User: The target is a putative phage baseplate assembly protein from Enterobacterales.

Target sequence: MREAEAARLLQNLIRVGTVQQVDYVEYVARVKTGGNTTDWVRWGAQRAGDAQTWWAPSVGEQVVILSPGGDLENAFIAFSLYGSDALPPDTSQASNITRYPDGAKEGYDPASGQKRLTGIKNSLVDASGTMTLNLARLVINAPEVVINGEVTQGGGSMSSNGVVVHAHVHGGVQSGGSKTGGPQ

Starting minibinder: SDDEELIREVTRILRIWIQVAEKNPGIKRALIAVLNQASREDRKLLADFLKRKGFENVDDYFDN

Predicted starting complex, target first:
Amino acid sequence: MREAEAARLLQNLIRVGTVQQVDYVEYVARVKTGGNTTDWVRWGAQRAGDAQTWWAPSVGEQVVILSPGGDLENAFIAFSLYGSDALPPDTSQASNITRYPDGAKEGYDPASGQKRLTGIKNSLVDASGTMTLNLARLVINAPEVVINGEVTQGGGSMSSNGVVVHAHVHGGVQSGGSKTGGPQ
Amino acid sequence: SDDEELIREVTRILRIWIQVAEKNPGIKRALIAVLNQASREDRKLLADFLKRKGFENVDDYFDN
């Protein structure tokens, strides 16, 4: 039948498999497909020119491979598929979410308008220029906060444990011509 | 049958491929390149198959 002939032609060009082995140094992987395992093949990067991305497949990941000319020696991993063993990180219609193997997540959900970065251990922003934050409210919860450099605060008050910095007083003193010592 | 199962599985994989290709121009170009390595006769067979299965924009994937 013509449909079966077309299906066989497509099966030789486009295959589904499971990543069996990854060599991260040579940026190649082996894929089990149809009872066979490929030789070492490349995986597709989102960018591989003057901008480059790195996000390797993992063992057990379901992938689609393309075999130009039906030749597995020229095959490569085109993209990954979800499966019952690798559920997606989200099911919303419009979100863009990444979940990492340690459970860290990052992304944006337009339904709530939230940009999230959760479950990370550390974060570094290293910029040679300026970082500007325009917010209605900024909350920092940390046992320790270190700021190196000049700090200018305006447009309101700054307080520490209920004492307003620019307006505080000291008790237990008498008026005179002397000044207190400097701050300690 | 074996043929019916093969047709079902290949069609399922292709729907995923096309859905991804339509959202990712690089993947679309790769799929087009692979499909067009087939002979002119095989390309017509594949195009007719895809149209019969209800795929949209099939002609975008094949050279004349």
């Amino acid at each position: 039948m013509r449909e079966a002939e077309a299906a066989r032609l497509l099966q030789n060009l486009i295959r589904v498999g499971t990543v069996q082995q990854v060599d991260y140094v040579e940026y190649v992987a082996r894929v089990k497909t149809g009872g066979n395992t490929t030789d070492w093949v490349r995986w597709g990067a989102q960018r591989a020119g003057d901008a480059q991305t790195w996000w390797a497949p993992s063992v057990g990941e379901q992938v689609v491979i393309l075999s130009p000319g039906g030749d597995l020696e020229n095959a490569f991993i085109a993209f990954s598929l979800y499966g019952s063993d690798a559920l997606p990180p989200d099911t919303s219609q419009a979100s863009n979410i990444t979940r990492y193997p340690d459970g860290a997540k990052e992304g944006y959900d337009p339904a709530s308008g939230q940009k999230r970065l959760t479950g990370i251990k550390n974060s570094l922003v290293d910029a040679s220029g300026t970082m500007t934050l325009n917010l209605a409210r900024l909350v920092i919860n940390a046992p320790e906060v270190v700021i190196n450099g000049e700090v200018t605060q305006g447009g309101g008050s700054m307080s520490s444990n209920g004492v307003v910095v620019h307006a505080h007083v000291h008790g237990g003193v008498q008026s005179g011509g002397s000044k207190t010592g400097g701050p300690q | 049958s074996d043929d019916e199962e093969l047709i079902r599985e290949v069609t399922r994989i292709l729907r995923i491929w096309i859905q991804v290709a339509e959202k990712n121009p690089g993947i679309k170009r790769a799929l087009i390149a692979v499909l067009n390595q087939a002979s002119r006769e095989d390309r017509k067979l594949l195009a007719d198959f895809l149209k019969r299965k209800g795929f949209e924009n099939v002609d975008d994937y094949f050279d004349n």

None of these binders has been made or assayed, so all structures and binding effects are predictions.

What does the binder substitution W17->M do in the first trial?

Reply: Predicted affinity increases greatly. On binder helix 1, tryptophan lies against the target's I14, V64, L66, A78 and F79, while methionine keeps I14, L66 and F79. Binder V34 also gains target P68. A slimmer, flexible side chain may let the binder settle better onto this hydrophobic patch. This variant becomes the baseline.

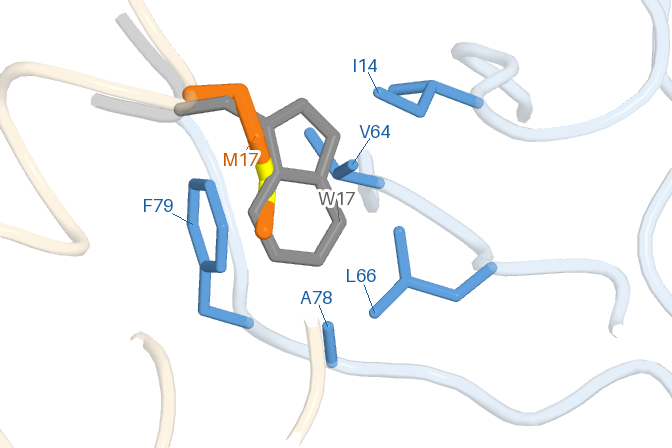
W17->M, with the old side chain gray, the new one orange, and target I14, V64, L66, A78 and F79 blue. The close-ups each come from a single predicted structure, whose polar contacts are dashed; the text goes by what most predictions agree on, which may be fewer bonds.

User: What about K53->Y, on helix 3?

Reply: Predicted affinity is essentially unchanged. Lysine forms a salt bridge with target E3, whereas tyrosine hydrogen-bonds to E3 and rests against it. The new interactions may make up for the lost charge pair. The baseline keeps K53.

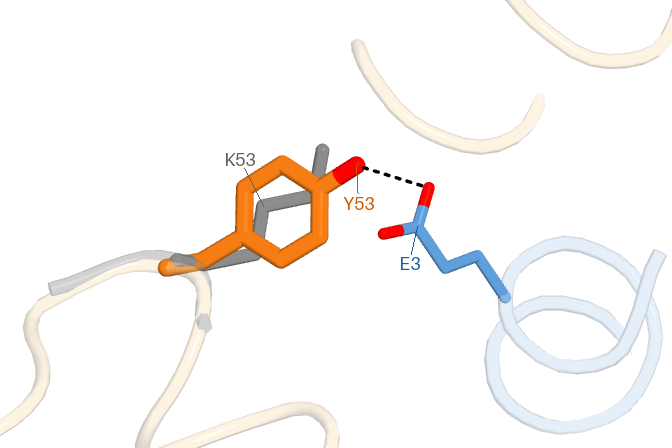
K53->Y beside target E3.

User: How does L14->D/F49->I fare?

Reply: It is computed to be strongly unfavorable. In the baseline, L14 on helix 1 grazes target L10 and I14, and F49 on helix 3 covers target E3, A6 and L10. The variant cannot be placed reliably, so its contacts are unknown. A charge near hydrophobic residues could be costly, as could losing the aromatic ring, but this trial cannot separate them. Neither is kept.

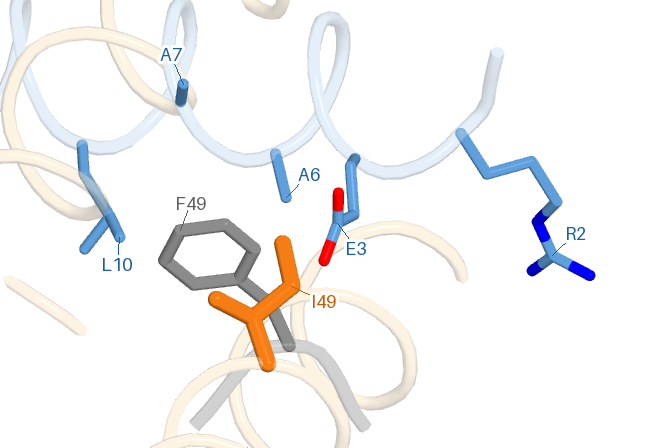
F49->I, with the variant overlaid on the baseline pose, near target R2, E3, A6, A7 and L10.

User: And I7->F/V34->L?

Reply: This variant is expected to be a much weaker binder. I7 on helix 1 sits against target E3 and A4, and V34 on helix 2 against target L13, L66 and P68. No dependable binding arrangement emerges for the variant. Both replacements are larger, so crowding at either site is plausible. The baseline stands.

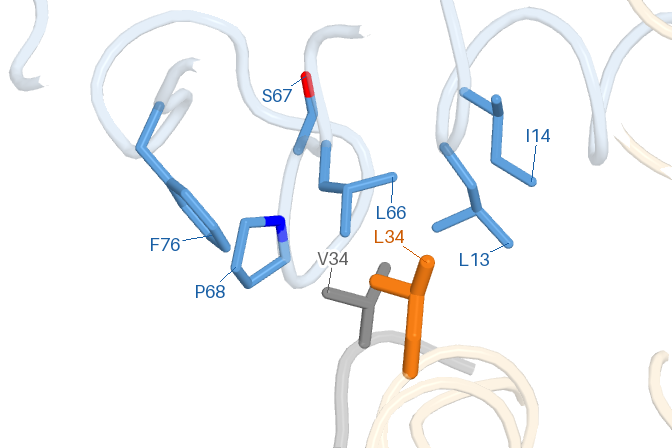
V34->L among target L13, I14, L66, S67, P68 and F76.

User: What happens with K53->H?

Reply: By the model, it is about as likely to bind as the baseline. The salt bridge to target E3 becomes a hydrogen bond. As with tyrosine, a polar partner seems sufficient even without a full positive charge. K53 stays.

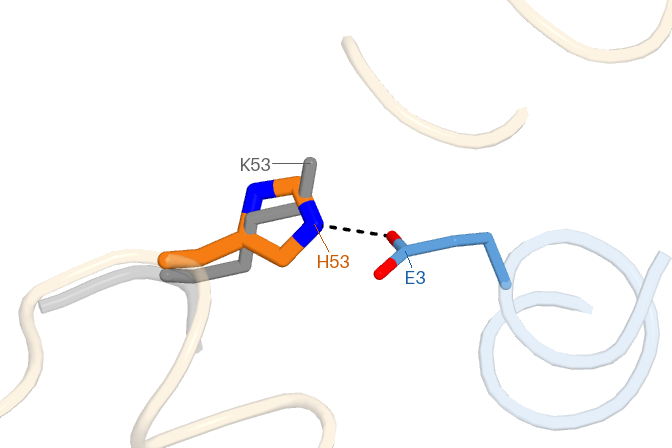
K53->H next to target E3.

User: What does V20->I/K53->F do?

Reply: Predicted affinity decreases. Position 20 on helix 1 contacts target F79 as either valine or isoleucine. Phenylalanine at 53 leans on target E3 but offers it neither a salt bridge nor a hydrogen bond. That loss may be the cost, though extra bulk at 20 could also be responsible. The pair is dropped.

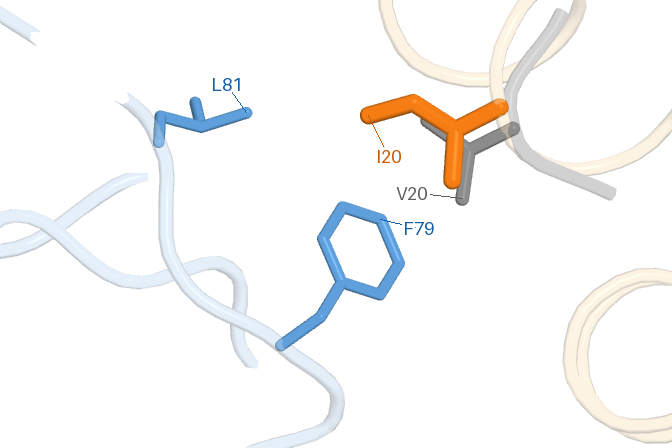
V20->I with target F79 and L81.

User: How about L46->M, on helix 3?

Reply: The substitution is computed to be favorable. Leucine contacts A6, L9 and L10 on the target's helix, while methionine gives up A6 and reaches L13. Elsewhere, binder L14 closes in on target I14, binder F49 gains target A7, and binder L45 shifts from target A6 to L9. The longer, flexible side chain may improve the fit along this helix. M46 joins the baseline.

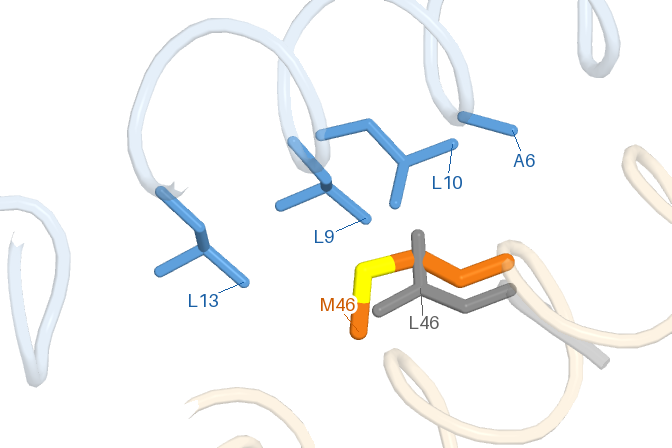
L46->M against target A6, L9, L10 and L13.

User: And its neighbor, L45->K?

Reply: It is computed to be neutral. Leucine touches target R2, E5 and L9. Lysine loses R2 but keeps the others and forms a salt bridge with E5. Charge pairs often add little when they must compete with water, which may apply here. L45 is retained.

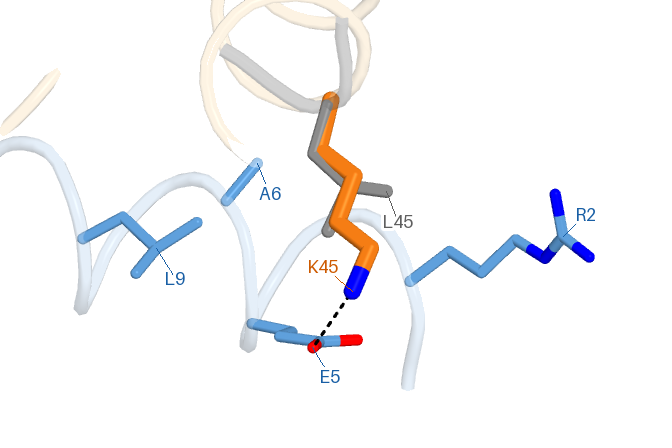
L45->K near target R2, E5, A6 and L9.

User: What comes of L14->T/Q37->T?

Reply: The design is expected to be a stronger binder. Threonine at 14 only brushes target L10 and I14, where leucine fits closely. At 37 on helix 2, threonine preserves glutamine's contact with target P68 and its hydrogen bond to the G69 backbone. Binder M17 loses target L66, and binder F49 loses target A7. These contacts do not explain the gain, and neither substitution can be credited alone. Both enter the baseline.

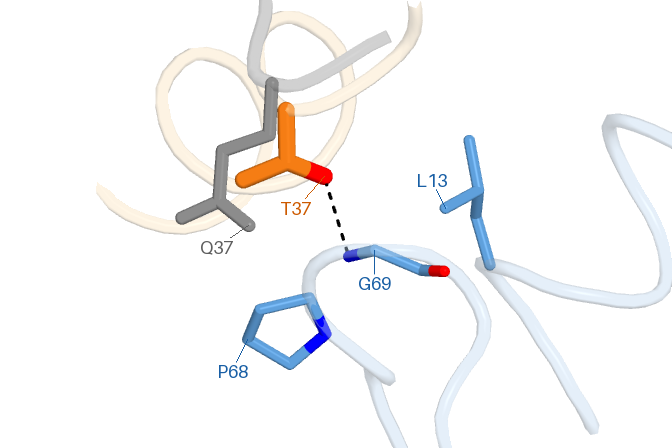
Q37->T beside target L13, P68 and G69.

User: What is the effect of I16->V?

Reply: Predicted affinity holds steady. On helix 1, both side chains only skim target L81, so removing a methyl group probably sacrifices little. The baseline keeps I16.

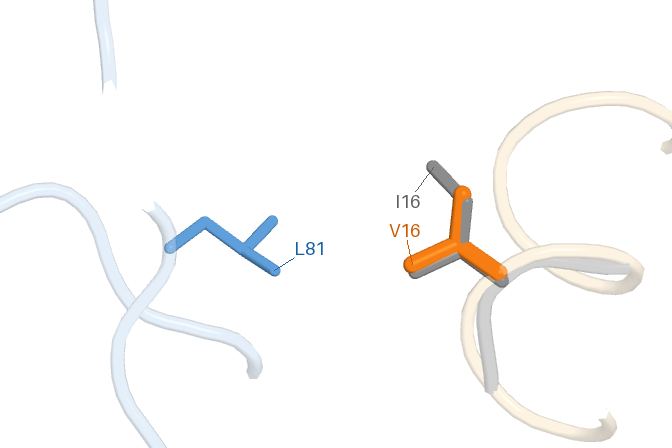
I16->V near target L81.

User: How does K53->H do on the current baseline?

Reply: It is again computed to be neutral. Histidine exchanges the salt bridge with target E3 for a hydrogen bond, and binder F49 regains target A7 with no evident benefit. The substitution is not carried forward.

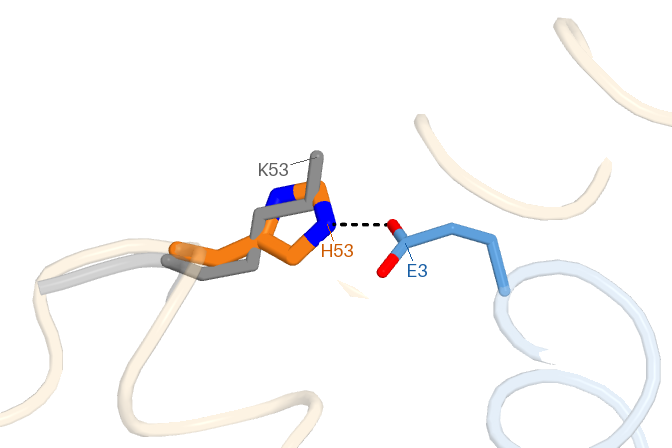
K53->H with target E3.

User: What about I27->M/L45->W?

Reply: The variant is expected to bind about as well as the baseline. Position 27 on helix 2 moves from target F79 to A78. Tryptophan at 45 keeps target E5 and L9 and trades A6 for R2. Binder F49 gains target A7, while binder R52 loses its salt bridge with target E3. These changes may cancel, or each may be minor. Neither substitution is adopted.

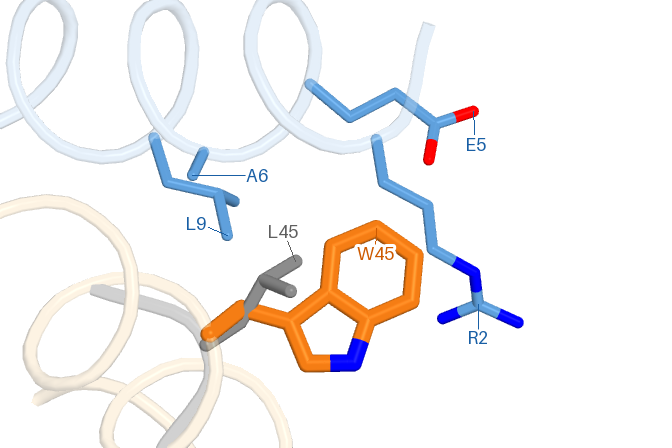
L45->W alongside target R2, E5, A6 and L9.

User: And I13->V, on helix 1?

Reply: There is no appreciable change in predicted affinity. Valine reaches target V16 just as isoleucine does, suggesting that the smaller branched side chain is enough. I13 remains.

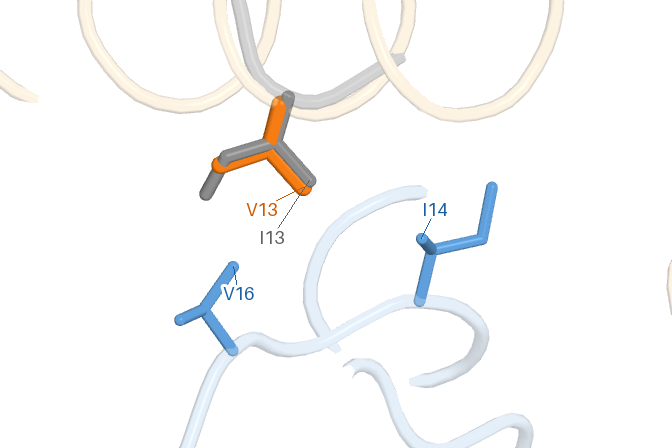
I13->V near target I14 and V16.

User: How does L6->N turn out?

Reply: By the model, binding is about equally likely. Leucine on helix 1 rests on target A7 and R8, whereas asparagine hydrogen-bonds to target Q11. Binder D3 loses its salt bridge with target R8, and binder D42 comes near target E5, which is also negative. The new hydrogen bond may offset these drawbacks. L6 stays.

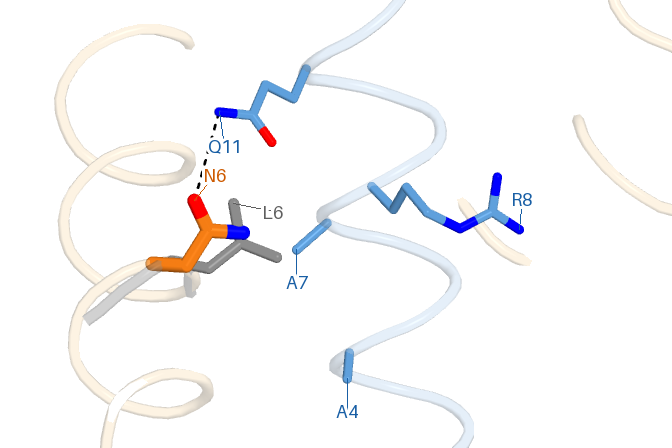
L6->N among target A4, A7, R8 and Q11.

User: What does I13->L do?

Reply: Predicted affinity stays level. Leucine keeps isoleucine's contact with target V16 and extends to target I14 and R15. Together with the valine trial, this suggests that the exact aliphatic shape matters little here. The baseline is unchanged.

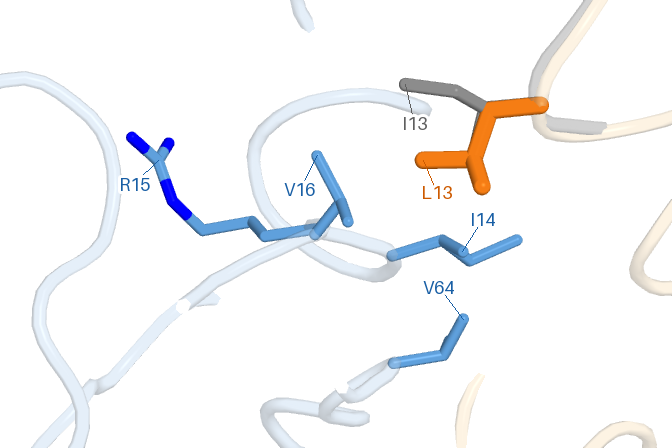
I13->L with target I14, R15, V16 and V64.

User: And L45->A?

Reply: It is expected to be a comparable binder. Leucine lies against target E5, A6 and L9, while alanine makes only glancing contact with A6 and L9. Binder F49 picks up target A7. Since so much of the side chain can go, position 45 probably contributes little. L45 is kept.

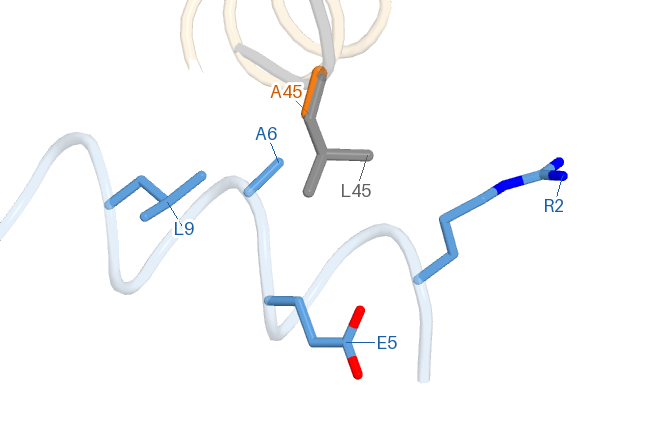
L45->A beside target R2, E5, A6 and L9.

User: Which design is best overall?

Reply: It is the baseline carrying L14->T/W17->M/Q37->T/L46->M. It is expected to be a far stronger binder than the start, and its interface is modelled with confidence.

Final sequence: SDDEELIREVTRITRIMIQVAEKNPGIKRALIAVLNTASREDRKLMADFLKRKGFENVDDYFDN

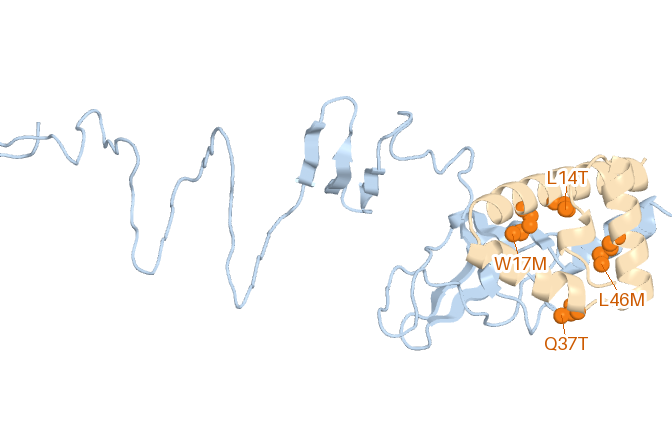
The final complex, with the target pale blue, the binder pale orange, and side chains that differ from the start as orange spheres.

User: What does this target want from a binder?

Reply: The predictions favor hydrophobic side chains fitted to the target's helix and neighboring strands. The clearest preferences are methionine over tryptophan at binder position 17, against target I14 and F79, and methionine over leucine at 46, against target L9, L10 and L13. Binder I7, V10, F49 and L50 also line that helix, binder V20 and I27 meet target F79, and binder V34 nestles among target L13, L66, P68 and F76.

Among polar residues, threonines at binder positions 14 and 37 are favored as a pair, with 37 hydrogen-bonding to the target's G69 backbone. Binder D3 pairs with target R8, and binder R52 and K53 with target E3, though a hydrogen-bonding side chain serves about as well at 53. Binder positions 6, 13, 16 and 45 tolerate the replacements tried.

The predictions argue against enlarging 7 and 34 together, combining aspartate at 14 with loss of the ring at 49, and pairing a bulkier 20 with a nonpolar 53. Each warning applies to the combination, since none of those substitutions appears alone.